Side-chain choices in a minibinder for an OmpH family protein

The binder covers a mostly helical surface of an OmpH family outer membrane protein from Bacteroidota, where isoleucines, leucines and aromatic residues lie among charged and polar side chains. It is a 92-residue minibinder that meets this surface with two helices and an N-terminal loop. All structures here are computed, so every effect on binding is a prediction rather than a measurement.

Target sequence: MKKLILFAAICFSLTALGQSNKEDIDFIQSIYGKEKKIIAADFIQVEDAKKDAFWKLYDEYETKRKELGKKRIALLEQYAREYNNMDDATTTKIIKDIAALGLQTDKLISTYHAKMQKAGGAKPAAQFFQLEVYFLSVIRVAIMESIPFIGELK

Starting binder: SSISDDELIKQIAAGILSGMIQIAFLVIQRAIKRIKDNGGDDEEDEKLFKKIDALLDFVEELLDLLEKYDPEKAEEFREIAEELREIAEELR

Here is the predicted structure of the unmutated complex.
């Protein structure tokens, strides 16, 4: 009871302090990672004998995915800062950087698919791959729907 | 007309939150479908209801944050979350 009341009071105090947008985004990524694993553990069917090895690889993958997520947020913040001053050089550079991050993200997923296949078997590894690609796709579409394309607003 | 840095950052935050909420809704909907398809396996259904409850609680946390950035979209998603909770309660 005391632990639960203290946790609720802490969470309420943090939201009541009006944290910066960056701190809110960092918090959102933290709780997203927690819930992602809960969803993944329900969906991915891993044999009991292989669970420890498989889920250690998943945690390792999540650490690296979160680092790429920070880079994605930094690029989105740069997009916001530069939106009204996008000359040709800035436009070219930001698209090149976004494209490079996309390649790194896809490579990370495929690398861990191969590791998880060896540790947990083909079907659990496929489930990991399809879930991660699905999550990435939904987040990408939702972000793109929320912000203007380069040049769209003048 | 131009858009400010601050407004774009708010739209980015709203987009991220919206995507996470949409993922949670899909997972909840799949859990509901499995309950409807199971034909009375009480142990599996109980696990699925617990996951639906946990995901709806997660959605509520995201909605509280989304309200800061896009209150109209937060209201739309809150209505969907309420509908999903009602469907789950009727099946329970």

Each candidate is made from the template, meaning the best design so far, and compared with it. Substitutions always refer to the binder.

Problem: What does S2N do in the N-terminal loop?

Solution: It is predicted to be harmless, with no gain, and the template stays. S2 only grazes target N84, whereas the longer asparagine rests against it, a peripheral contact that seems to count for little.

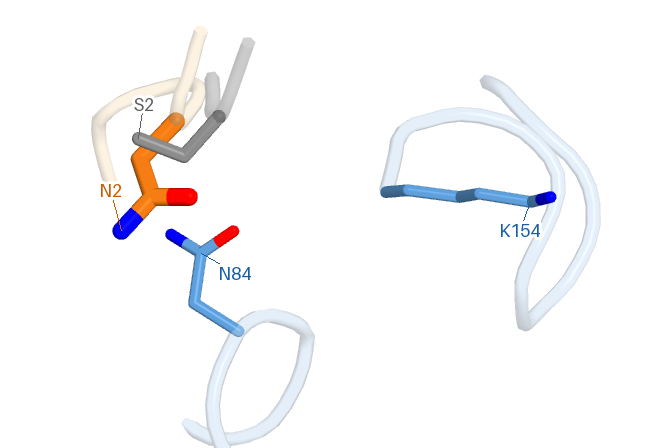
S2N beside target N84 and K154, with the old side chain gray, the new one orange and target residues blue. Here and below, any dashes link polar atoms that lie close in one sampled model; only those that persist from model to model count as bonds in the text.

Problem: How does L8F+K51E, with one substitution in each interface helix, affect binding?

Solution: The pair is expected to hurt and is dropped. Binder L8 sits against target A80, Y83 and P148; phenylalanine trades Y83 for Y79 and I147. In helix 2, K51 forms a salt bridge with target D42, while glutamate puts two negative charges close together. Binder L55 also loses target I39. Repulsion is a plausible cause, but neither substitution is tested alone.

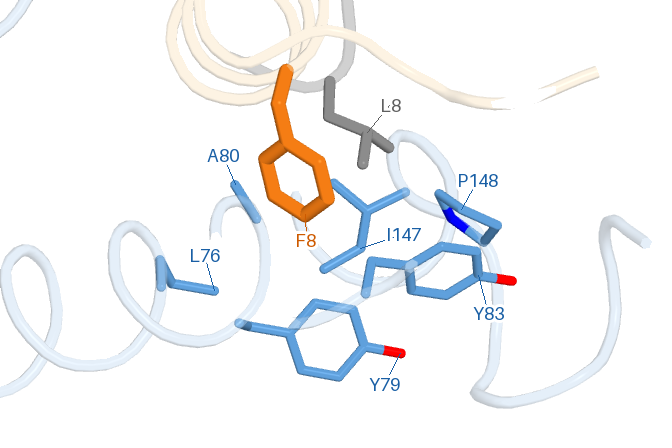
L8F among target Y79, A80, Y83, I147 and P148.

Problem: What follows from I12N in helix 1?

Solution: This candidate is expected to reduce affinity, so I12 stays. Both side chains touch target L76, and asparagine adds a hydrogen bond to its backbone. That bond probably fails to repay the cost of removing water from an amide and giving up hydrophobic surface.

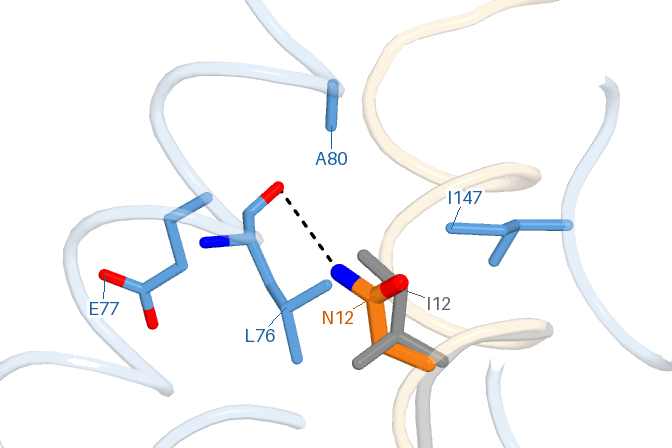
I12N with target L76, E77, A80 and I147.

Problem: Does Q11M in helix 1 make a difference?

Solution: It is predicted to be neutral and is not kept. Glutamine and methionine alike only skim target S146, I147 and P148, so the added hydrophobicity apparently finds little to bury itself against.

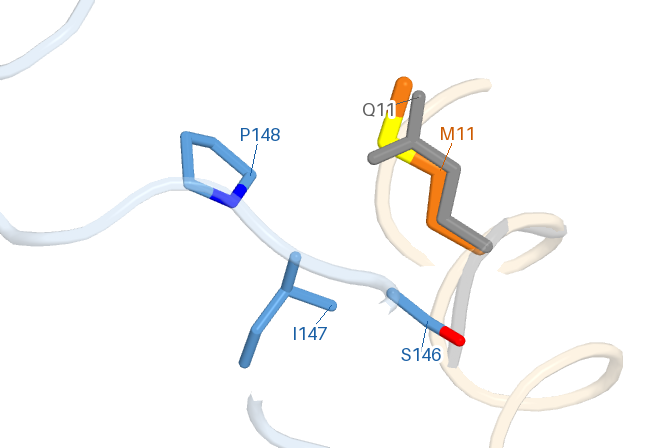
Q11M near target S146, I147 and P148.

Problem: What happens with A13Y in helix 1?

Solution: Tyrosine is expected to enhance affinity, and A13Y joins the template. Alanine reaches only target I25. The ring keeps that contact and adds target N21, while the hydroxyl hydrogen-bonds to target E77, which likely suits this partly polar patch. Binder I9 loses target N21, but helix 2 gains contacts with target D24, I31 and E35.

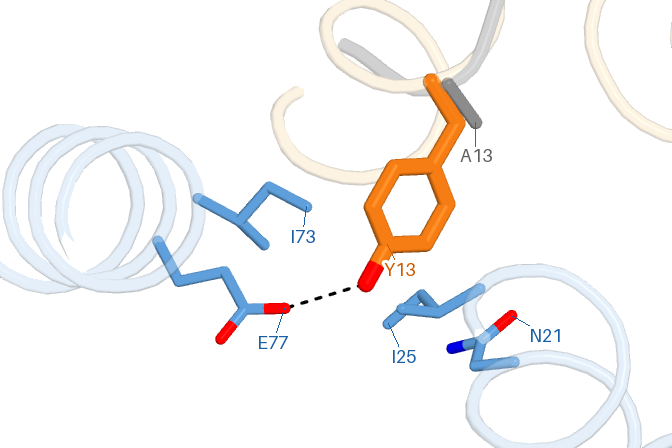
A13Y with target N21, I25, I73 and E77.

Problem: How does I12Y+Y13L compare with the template?

Solution: It is predicted to be harmful and is set aside. Binder Y12 retains target L76 and adds I73 and I143. Binder L13 still meets target N21 and I25 but cannot hydrogen-bond to E77. The wider reach at position 12 apparently does not compensate, although its separate effect is unknown.

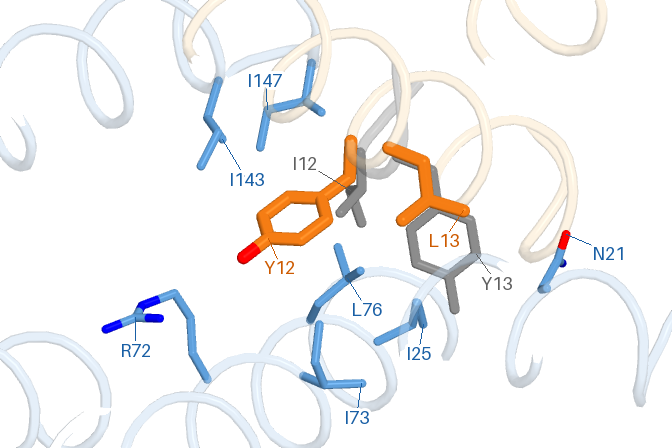
I12Y+Y13L among target N21, I25, I73, L76 and I143.

Problem: What is the effect of I12V+G15L, both in helix 1?

Solution: This combination is expected to hurt badly, and the template stands. In the template, I12 lies against target L76, and G15 passes lightly over target A142, I143 and S146. The candidate cannot be placed reliably on the target, so its contacts are unknown. Leucine may be too large for the space glycine leaves.

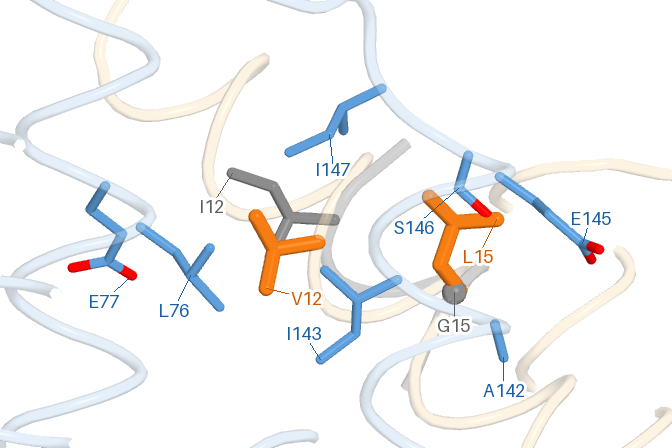
I12V+G15L laid onto the template's pose, near target L76, A142, I143 and S146.

Problem: What does Y13L+G15A do?

Solution: The pair is expected to reduce affinity sharply and is not carried forward. Binder L13 lacks the hydrogen bond to target E77 and now only brushes N21, I25 and I28. Like glycine, A15 scarcely meets target A142, I143 and S146. Contacts shift elsewhere, with binder L55 and E61 losing target E35 and I31 respectively, which suggests altered seating.

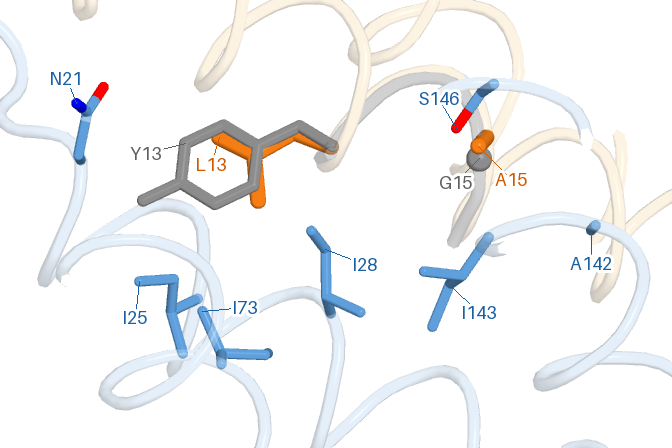
Y13L+G15A with target N21, I25, I28, A142, I143 and S146.

Problem: And Y13L alone?

Solution: It is predicted to be harmful, so Y13 remains. Leucine preserves the packing against target N21 and I25, leaving the lost hydrogen bond to E77 as a likely cause. The penalty is smaller than for Y13L+G15A, implying that even a methyl group at binder position 15 is costly, at least alongside L13.

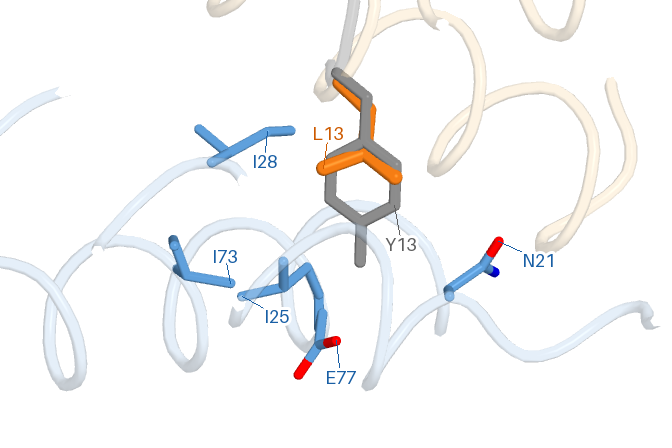
Y13L beside target N21, I25 and E77.

Problem: How does Y13M+G15H fare?

Solution: It is predicted to be very harmful and is discarded. No dependable bound arrangement emerges. Methionine has no hydroxyl to offer target E77, and histidine may crowd target A142, I143 and S146. Every candidate replacing G15 fares very poorly, consistent with a tight space, though each carries a second substitution.

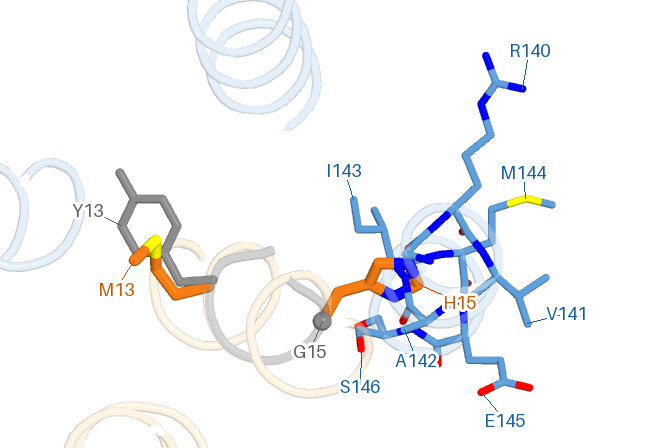
Y13M+G15H laid onto the template's pose, with target residues I139 through S146.

Problem: What comes of D5S+L26N, far apart along helix 1?

Solution: Together they are expected to help, and both enter the template. Binder D5 leans on target R81, whereas serine hydrogen-bonds to the backbone of target A80. Binder L26 rests on target Y134, whereas asparagine hydrogen-bonds to it. Binder M20 also gains target I139. Small polar groups may suit these ends of the interface, but the credit cannot be divided.

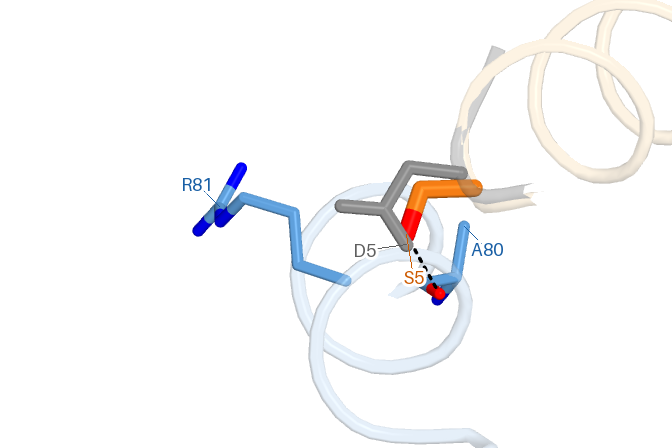
D5S with target A80 and R81.

Problem: What does S2Y do in the loop?

Solution: Affinity is expected to stay about level, and S2 is retained. Tyrosine turns a glancing contact with target N84 into fuller packing, as asparagine does, again without evident benefit.

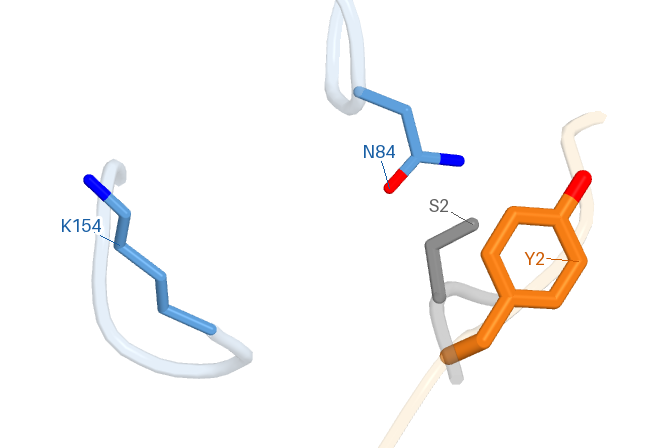
S2Y near target N84 and K154.

Problem: How does I3N+I16M, in the loop and helix 1, affect binding?

Solution: The pair is predicted to be harmless but no improvement, leaving the template unchanged. Binder I3 touches target Y83 and L153 and makes a backbone hydrogen bond to N84; asparagine merely grazes N84. Binder M16 keeps isoleucine's contacts with target I73 and I143 and adds I28. A loss and a gain may cancel, or both may be small.

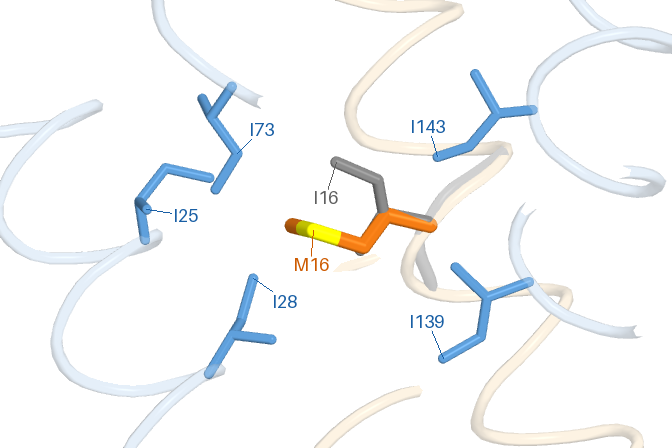
I16M among target I25, I28, I73, I139 and I143.

Problem: What is the result of L17K in helix 1?

Solution: Lysine is expected to hurt, so L17 stays. Either residue contacts target I28, but lysine brings a charge to a nonpolar neighbor, probably at a desolvation cost. Binder M20 also loses target I139, and binder K68 loses its salt bridge with target D24.

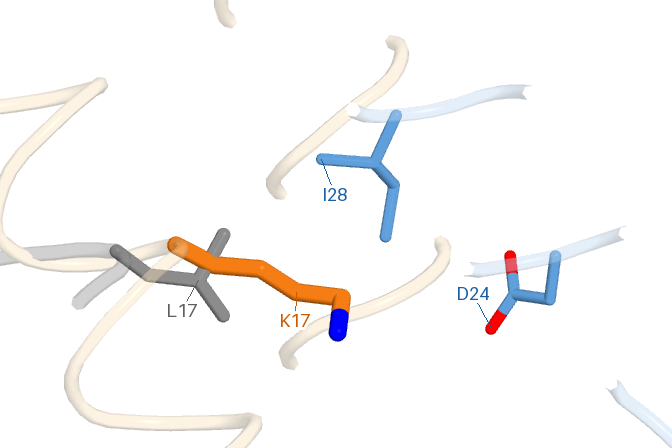
L17K beside target D24 and I28.

Problem: What happens with V27A+L62F, in helices 1 and 2?

Solution: This candidate is predicted to be helpful and becomes the template. Alanine keeps valine's contact with target I39. Binder L62 hardly reaches target I31, whereas phenylalanine settles against both I31 and Y32. Binder Y13 gains target I28 and I73, and binder I23 gains target Y32 as binder F58 loses it. The ring plausibly fills a hydrophobic gap, though the smaller A27 may also contribute.

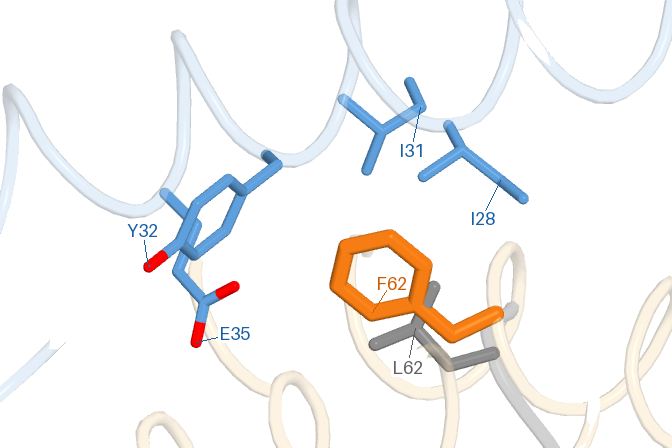
L62F with target I28, I31, Y32 and E35.

Problem: What does L8V+Y13K do in helix 1?

Solution: It is expected to reduce affinity and is not adopted. The shorter V8 keeps target A80 but loses Y83 and P148. Binder Y13 lies against target I25, I28, I73 and E77 and hydrogen-bonds to E77, while lysine only skims N21 and E77, forming no salt bridge despite its charge. Lost packing at either position could explain the result.

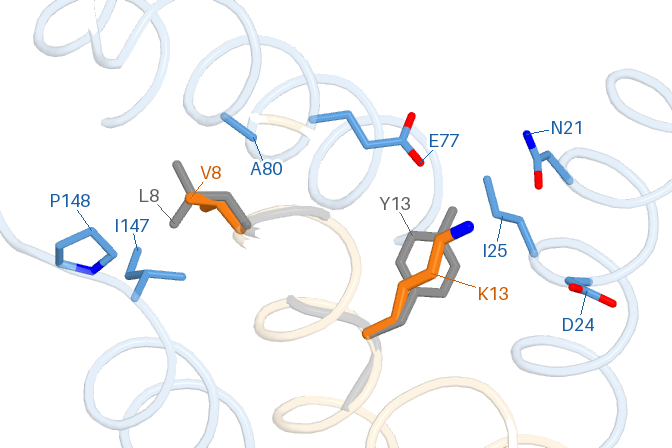
L8V+Y13K with target N21, I25, E77, A80 and P148.

The best design overall carries D5S+A13Y+L26N+V27A+L62F and is predicted to bind far better than the start.

Final binder: SSISSDELIKQIYAGILSGMIQIAFNAIQRAIKRIKDNGGDDEEDEKLFKKIDALLDFVEEFLDLLEKYDPEKAEEFREIAEELREIAEELR

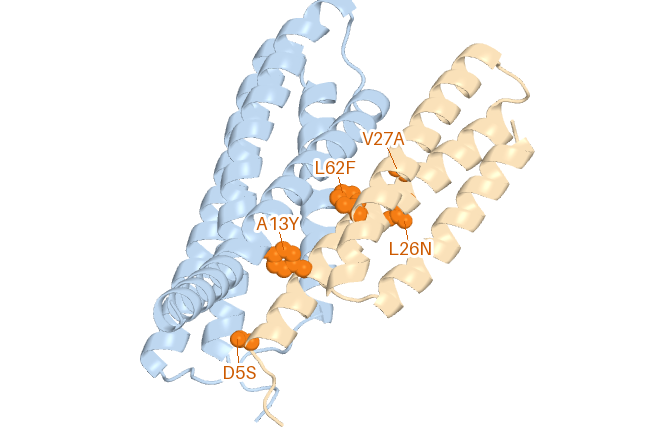
The final complex, with the target pale blue, the binder pale orange and side chains that differ from the start as orange spheres.

The predictions favor a hydrophobic face on binder helix 1: L8 against target A80, Y83 and P148, I12 against target L76, and L17 against target I28, with binder I16, M20 and I23 continuing the strip. At position 13 they favor tyrosine, which both packs and hydrogen-bonds to target E77, and at position 15 glycine. On helix 2, F58, F62 and L65 cover the target helix bearing F27, I31 and Y32, flanked by binder K51 and K68, which pair with target D42 and D24. Binder S5 with N26, and A27 with F62, are favored as pairs, while positions 2 and 11 seem tolerant.

The predictions argue against polar or charged residues at binder positions 12 and 17 and against replacing Y13. Less directly, they disfavor any side chain at 15, a change of size at 8, and a negative charge facing target D42.